Engineer: Which surface of the target does the binder cover?

Analyst: A largely hydrophobic patch of helices, bordered by loops and a strand, on a recombinase family protein from Cyanophyceae. Every structure and binding outcome here is computed, not measured.

Engineer: The target sequence is: MQRRVVGYARVNADDKHSLNLQISQLEDAGATQVLSDIGSGMSKERAGLNRLLDLIEADQVKEVVVTRIDRLSRSLIQLQPLFNVCQGKEVAIKVLNRDVLLF

The starting design, a 74-residue minibinder, is: SSFFRVNMSKEQGRRFLREFQEKKGVEITPSMSIAEFIEIIKKHLGDNRYMIAILVAGFQDFVEEKAEEAEEQQ

Backbone model:
């Protein structure tokens, strides 16, 4: 099974233009699939993020790409399960405009 | 394997650090070494490189801010 590069995008309010700009940036960086949410980075109800976790658990992801780390979450506790599964599955986390994060 | 560099705002770094202190009941002071801080992270959150990277980045910003405040008081 070929593992993919998956992007994650998030905007605080339903702003399709801003969301589409993030998606375009992530696709340019190599994402073949982009998952997204509309809502606060503090929200616990994140369907796109939950689906990202599901894909990682299913061994379908080699790298997660975000424009900024706070797109994944502004909550440290919310980040913990994602970071645990990424480390355990050796999934790289790449943050654009900075060094690539690899395991 | 290397440590991670994290692109996040200073404000977001402060929020992560505050959440860590509040949720885990940890006091963090600017006099701590990075090594001491990493051991506190491991004790409360486990040995995860990503968690360590974002909290260390926030801690370094916190230490820098406190050094700037002390300089302004001269």
């Amino acid at each position: 099974m070929q593992r993919r590069v998956v992007g994650y995008a998030r905007v605080n309010a339903d702003d399709k233009h801003s969301l589409n700009l993030q998606i375009s940036q992530l696709e340019d960086a190599g994402a073949t699939q982009v998952l997204s949410d509309i809502g606060s980075g503090m929200s616990k109800e994140r369907a796109g993020l939950n689906r990202l976790l599901d894909l990682i658990e299913a061994d379908q992801v080699k790298e997660v790409v975000v424009t900024r780390i706070d797109r994944l979450s502004r909550s440290l506790i919310q980040l913990q399960p994602l970071f645990n599964v990424c480390q355990g599955k050796e999934v790289a986390i790449k943050v654009l405009n900075r060094d690539v994060l690899l395991f | 394997s290397s440590f991670f560099r994290v692109n996040m705002s200073k404000e977001q770094g402060r929020r992560f650090l505050r959440e860590f202190q509040e949720k885990k009941g940890v006091e963090i002071t600017p006099s701590m070494s990075i090594a001491e801080f990493i051991e506190i992270i491991k004790k409360h959150l486990g040995d995860n490189r990503y968690m360590i990277a974002i909290l260390v980045a926030g801690f370094q910003d916190f230490v820098e801010e406190k050094a700037e405040e002390a300089e302004e008081q001269q």

How do they meet?

Analyst: Binder helix 1 lays Phe16, Glu19 and Phe20 around target Leu76. Helix 3 sets Tyr50 and Met51 against target Phe83, and the binder's N-terminal loop runs past target Ile69.

Engineer: Up, down or flat: how does Val6Pro in the binder affect predicted binding?

Analyst: Up, so it becomes the running best. This loop position stops packing on target Ile69, but neighbouring Asn7 gains a hydrogen bond to the backbone of target Thr67. Proline may stiffen the loop in a useful shape.

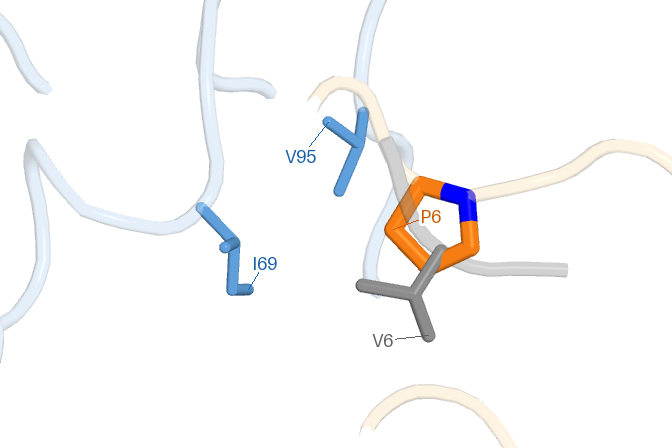
Val6Pro near target Ile69 and Val95, with the old side chain gray, the new one orange and target residues blue. These views use one predicted model apiece and draw its polar contacts as dashes; the text goes by what most predictions agree on, which may be fewer bonds.

Engineer: Tighter or looser after Glu19Asp with Ile54Arg?

Analyst: Far looser, by prediction, with no reliable bound arrangement. Glu19 hydrogen-bonds to target Ser75 and the backbone of Leu76 and Ile77, which a shorter aspartate may not reach. Arginine also puts charge where helix 3 meets target Leu76. Either could be responsible.

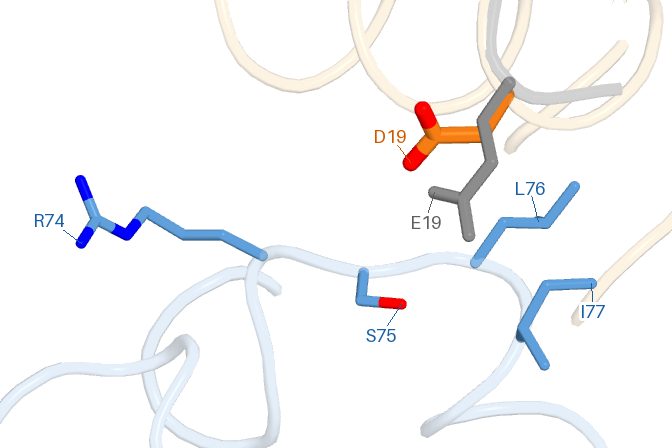
Glu19Asp laid onto the earlier pose, beside target Arg74, Ser75, Leu76 and Ile77.

Engineer: Would you keep or drop Ser9Ala with Met51Ser?

Analyst: Either way; predicted binding hardly shifts, so the running best stays. Loop residue 9 has little contact in either form. Position 51 trades packing on target Leu76, Gln80 and Phe83 for a hydrogen bond to Gln80. New packing by binder Phe16, Leu45 and Ile54 may compensate.

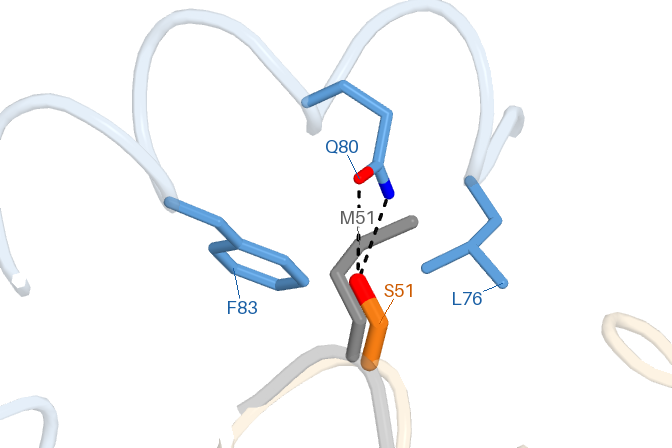
Met51Ser beside target Leu76, Gln80 and Phe83.

Engineer: How does Ile54Glu compare with the running best in affinity?

Analyst: It is predicted to fall short. The side chain moves from target Leu76 to Phe83, and the binder's N-terminal loop loses contacts with target Ile69. A carboxylate probably pays for shedding water in such nonpolar surroundings.

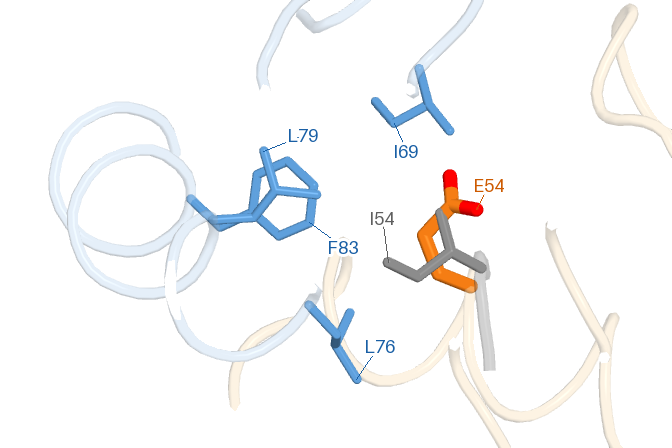
Ile54Glu among target Ile69, Leu76, Leu79 and Phe83.

Engineer: Rank the variant with Met8Asn, Arg15Ser, Glu19Tyr and Phe20Leu against the running best.

Analyst: The running best is predicted to bind far more strongly; the variant finds no dependable pose. Met8 normally rests on target Ile69, Arg15 lies near target Arg74, and Phe20 covers target Leu76. Losing the hydrogen-bonding carboxylate of Glu19 is a plausible cause, but nothing isolates it.

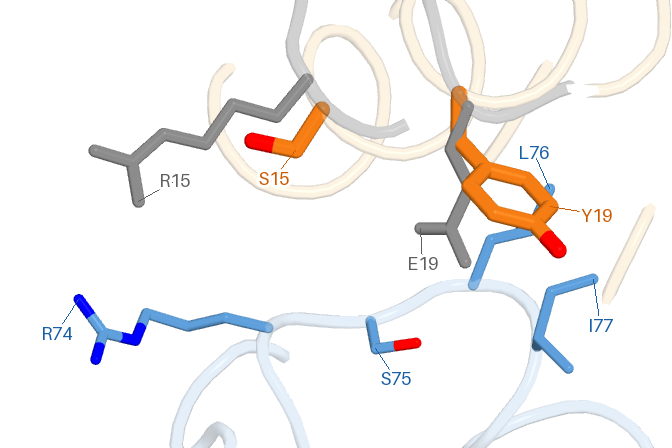
Glu19Tyr and Arg15Ser laid onto the earlier pose, beside target Arg74 through Ile77.

Engineer: After Phe4Val and Phe20Glu, does the binder bind more or less avidly?

Analyst: Far less avidly in the prediction, which cannot place it with confidence. Two aromatic contacts are replaced: loop residue Phe4 on target Leu102, and Phe20 on target Leu76. Glutamate seems a poor partner for that leucine, though the smaller valine may contribute.

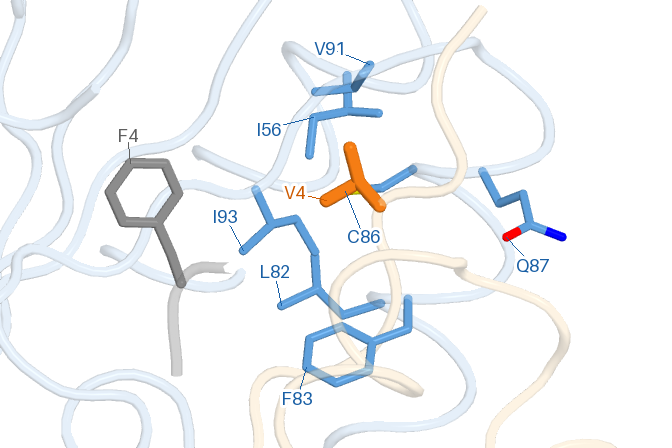
Phe4Val laid onto the earlier pose, with target residues including Phe83, Cys86, Val91 and Ile93.

Engineer: Up, down or flat for Leu45Ile?

Analyst: Predicted binding goes down. Leu45, in helix 2, only grazes target Leu76 and Gln80, whereas isoleucine packs against Gln80 and hydrogen-bonds to it through its own backbone. Those added contacts don't explain the decline.

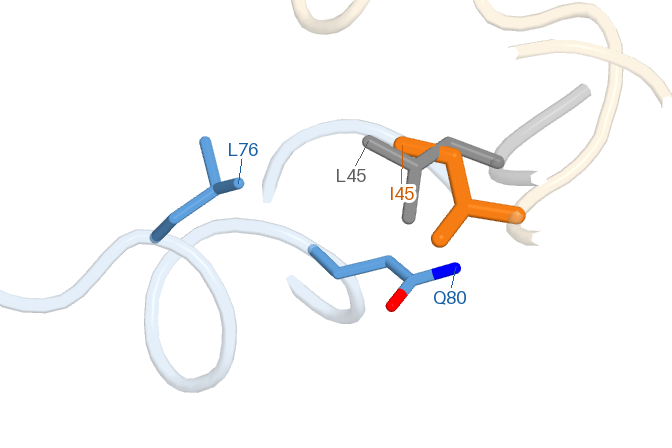
Leu45Ile beside target Leu76 and Gln80.

Engineer: Tighter or looser after Ile54Val?

Analyst: Neither, really, as modelled, so the running best is unchanged. Packing moves from target Leu76 to Phe83, as it does with glutamate. That suggests glutamate's trouble is its charge, and that a smaller nonpolar residue is acceptable.

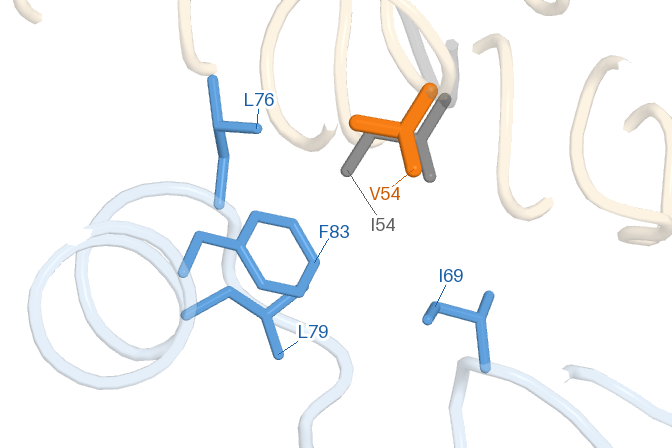
Ile54Val among target Ile69, Leu76, Leu79 and Phe83.

Engineer: Keep or drop the combination of Phe16Tyr, Lys23Val, Arg49Lys and Leu55Val?

Analyst: Keep it; predicted binding improves, and all four carry forward. Tyr16 retains the ring's packing on target Arg74, Ser75, Leu76 and Leu79, adds Ile69, and hydrogen-bonds to the Ser73 backbone. Val23 and Val55 maintain contact with target Ile77 and Leu76 respectively, while position 49 loses its backbone bond to target Gln87. The new hydroxyl is an appealing explanation, but its share is unknown.

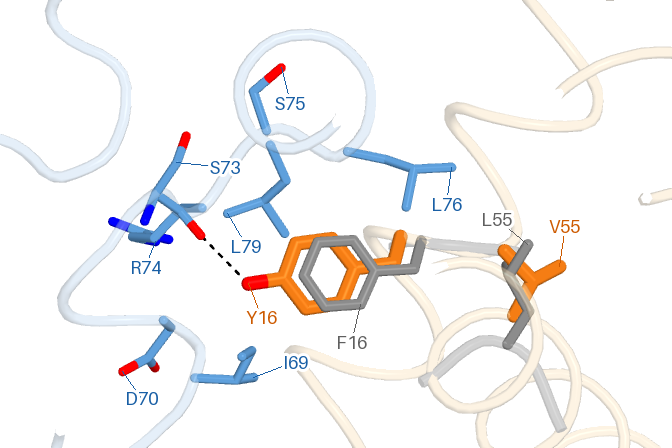
Phe16Tyr and Leu55Val with target residues including Ile69, Ser73, Arg74 and Leu76.

Engineer: How does Met8Thr with Asn48Arg compare in affinity?

Analyst: It is expected to fall short of the running best. Threonine hardly reaches target Ile69, where methionine packs. Asn48, in the loop before helix 3, hydrogen-bonds to target Asn84, Gln87 and the Phe83 backbone; arginine merely brushes that helix, perhaps being too long to fit. Both losses may matter.

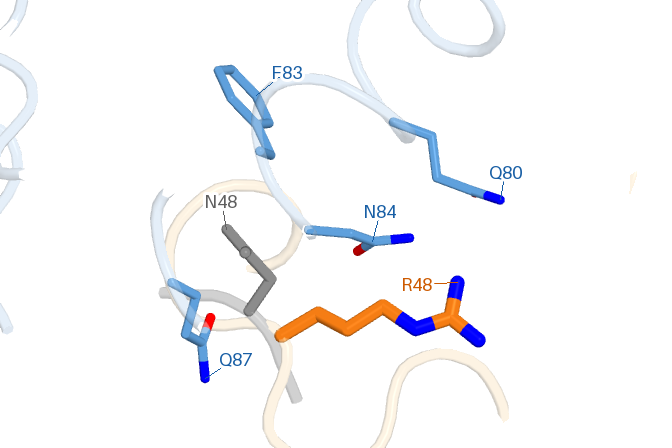
Asn48Arg beside target Gln80, Phe83, Asn84 and Gln87.

Engineer: Which binds more strongly, Arg5Glu with Ile54Val or the running best?

Analyst: The variant appears stronger in the prediction and becomes the running best. Val54 eases off target Ile69 and Phe83, and loop position 5 makes only glancing contact before and after. Binder Asn7, however, switches its hydrogen bond from the backbone of target Thr67 to that of Val95, and Phe4 settles on target Ile93. Since Ile54Val alone is neutral in an earlier background, Arg5Glu may help by repositioning the loop.

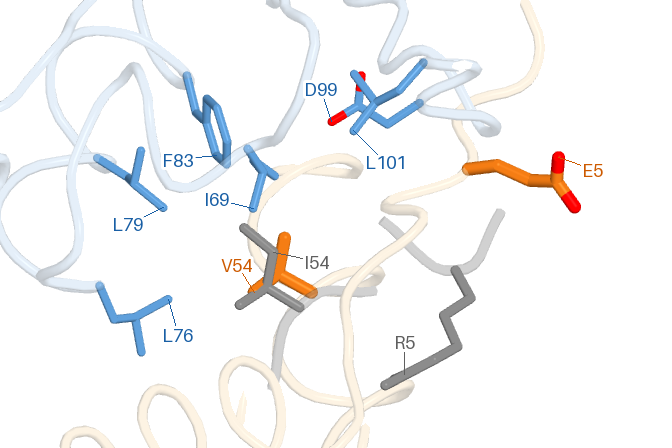
Ile54Val and Arg5Glu with target residues including Ile69, Leu76, Phe83 and Asp99.

Engineer: More or less avid after Asn7Glu, Leu45Thr, Lys49Met and Met51Leu?

Analyst: Far less, as computed. Glu7 gives up the bond to target Val95 and lies against Arg98. Thr45 loses the backbone bond to target Gln80, and Leu51 misses target Leu79. Met49 preserves its backbone bond to target Gln87, so the other three look more suspect.

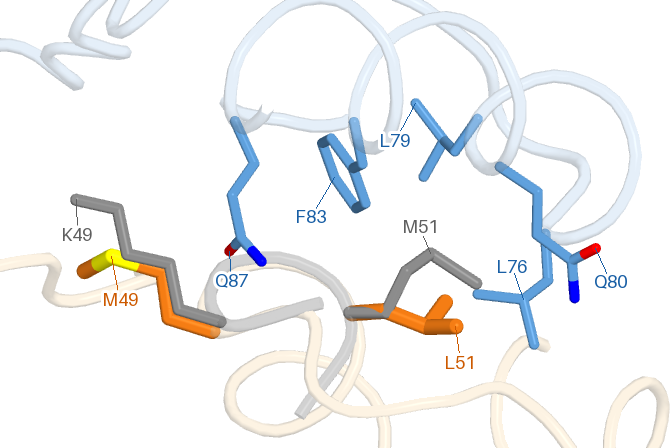
Met51Leu and Lys49Met beside target Leu76, Leu79, Gln80, Phe83 and Gln87.

Engineer: Up, down or flat with Arg15Asn, Tyr16Asn, Ser31Asp and Leu45Met?

Analyst: Sharply down, by prediction. Of tyrosine's broad footprint, Asn16 keeps only target Leu76. Asn15 removes a positive charge near target Arg74, Met45 adds contact with target Leu76, and position 31 stays off the interface. Losing the ring probably outweighs any benefit.

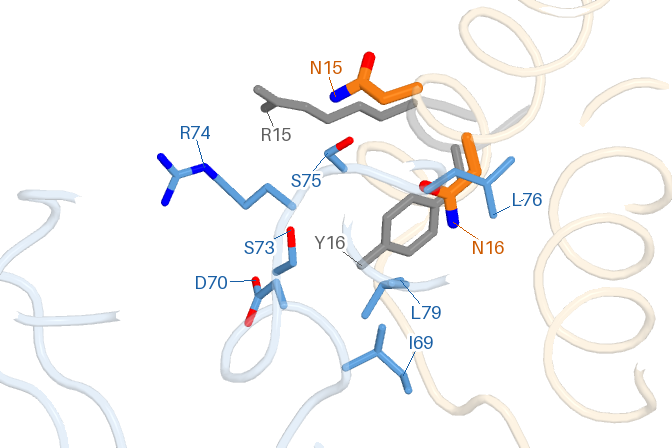
Tyr16Asn and Arg15Asn with target residues including Ile69, Ser73, Arg74 and Leu76.

Engineer: Tighter or looser after Tyr50His with Met51Tyr?

Analyst: Much looser, as modelled. His50 still touches target Phe83 and Ile93 but loses Cys86, Gln87 and the hydrogen bond to the Val91 backbone. Tyr51 gains bonds to target Gln80 and Asn84 while losing Leu79. Extra polar contacts apparently don't make up for the original fit.

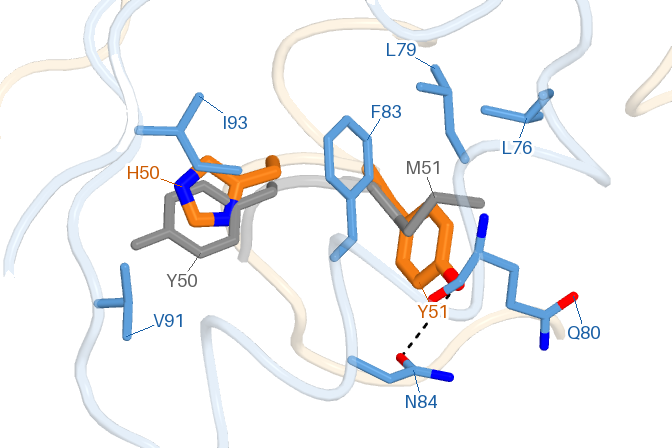
Met51Tyr and Tyr50His with target residues including Gln80, Phe83, Asn84 and Ile93.

Engineer: Keep or drop Glu5Gln with Phe20Val?

Analyst: Drop it; predicted binding suffers. Position 5 skims target Val95 either way, while Val20 scarcely reaches target Leu76, which phenylalanine covers. Lost hydrophobic contact is a likely cause, although binder Asn7 also changes partners.

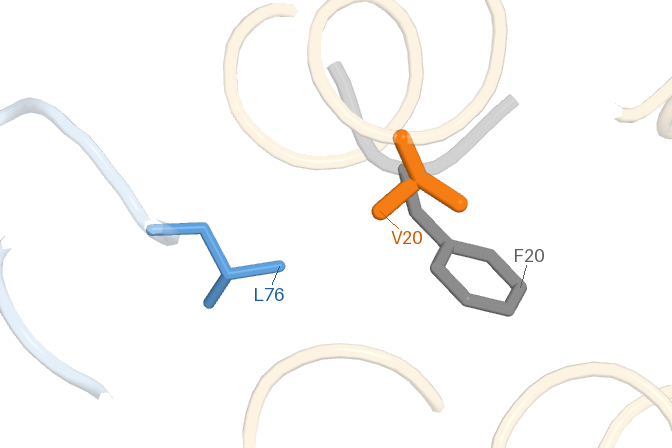
Phe20Val beside target Leu76.

Engineer: How does the variant with Phe4His, Phe20Ile, Leu45Phe and Val54Ile compare?

Analyst: Its predicted affinity falls far short of the running best. His4 lets go of target Ile93. Yet Ile20 still meets target Leu76, Phe45 packs against target Ile77 and Gln80, and Ile54 against target Ile69 and Phe83. Binder Tyr16 and Met51 each lose some packing, so the added bulk may disturb their seating.

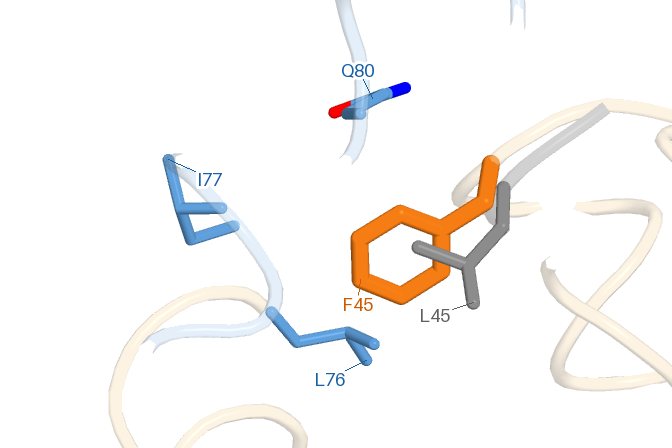
Leu45Phe beside target Leu76, Ile77 and Gln80.

Engineer: Rank Tyr50Phe with Met51Ile against the running best.

Analyst: The running best is predicted to bind more strongly. Phe50 keeps the ring contacts but has no hydroxyl for the backbone of target Val91. Branched Ile51 loses target Leu76 and Leu79. Either loss could account for the result.

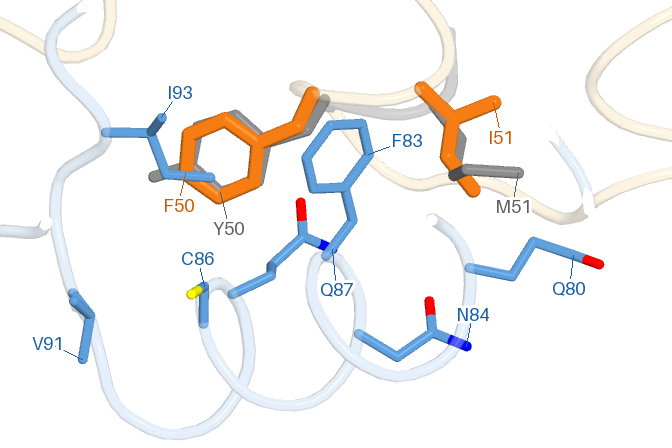
Tyr50Phe and Met51Ile with target residues including Gln80, Phe83, Val91 and Ile93.

Engineer: More or less avid after Ser2Asp, Phe4Leu, Pro6Glu and Val55Ile?

Analyst: Less, the prediction suggests. Leu4 loses the ring's contact with target Ile93, and Glu6 loses proline's light touch on target Ile69 and Val95. Position 2 remains unengaged, and position 55 stays on target Leu76. A floppier, less anchored loop is a reasonable guess.

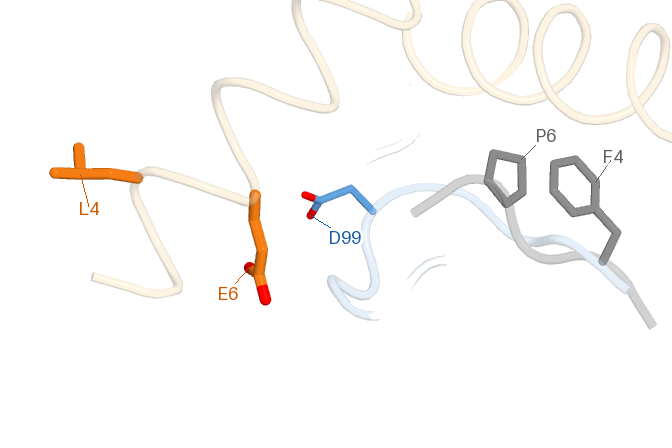
Phe4Leu and Pro6Glu with target Asp99, the old binder laid onto the new pose.

Engineer: Up, down or flat with Arg15Lys, Asn48Tyr, Tyr50Ile and Met51Arg?

Analyst: Far down in predicted binding, and the pose shifts. Lys15 touches target Met42, and Tyr48 takes over the bond to target Val91 that position 50 loses. Arg51 hydrogen-bonds to target Gln80, Asn84 and Gln87 but abandons Leu76 and Leu79. The binder's N-terminal loop also loses contacts with the target strand, so the cost is probably spread widely.

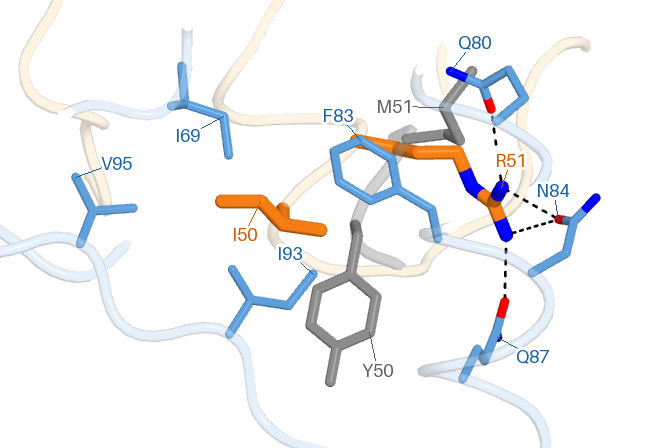
Tyr50Ile and Met51Arg with target residues including Ile69, Gln80, Phe83, Asn84 and Gln87.

Engineer: Which design is best overall?

Analyst: The one carrying Arg5Glu, Val6Pro, Phe16Tyr, Lys23Val, Arg49Lys, Ile54Val and Leu55Val. It is predicted to bind far better than the start, with a confidently modelled interface. Its sequence is: SSFFEPNMSKEQGRRYLREFQEVKGVEITPSMSIAEFIEIIKKHLGDNKYMIAVVVAGFQDFVEEKAEEAEEQQ

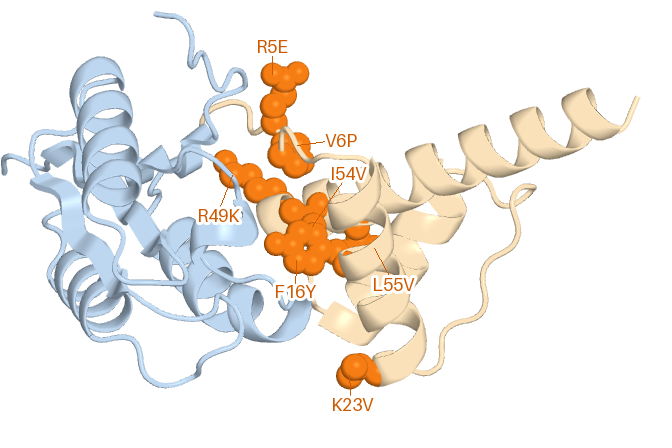
The final complex, with the target pale blue, the binder pale orange and side chains that differ from the start as orange spheres.

Engineer: What does this target want from a binder?

Analyst: The predictions favor hydrophobic cover over target Leu76 and Phe83, edged with hydrogen bonds to the target's backbone. On binder helix 1, that means tyrosine at 16, glutamate at 19 and phenylalanine at 20. Around the start of helix 3, they favor compact, polar Asn48, the ring and hydroxyl of Tyr50, and flexible Met51, although serine at 51 is tolerated in one pairing. Small nonpolar residues suffice at 23, 54 and 55. In the N-terminal loop, they favor Pro6, with Phe4, Asn7 and Met8 engaging target Ile93, Val95 and Ile69 respectively.

They disfavor charge at binder position 54, isoleucine at 45, and variants that shrink the aromatics at 4, 16, 20 or 50. Most of these preferences rest on grouped substitutions and remain inferences, and added contacts alone do not guarantee better predicted binding.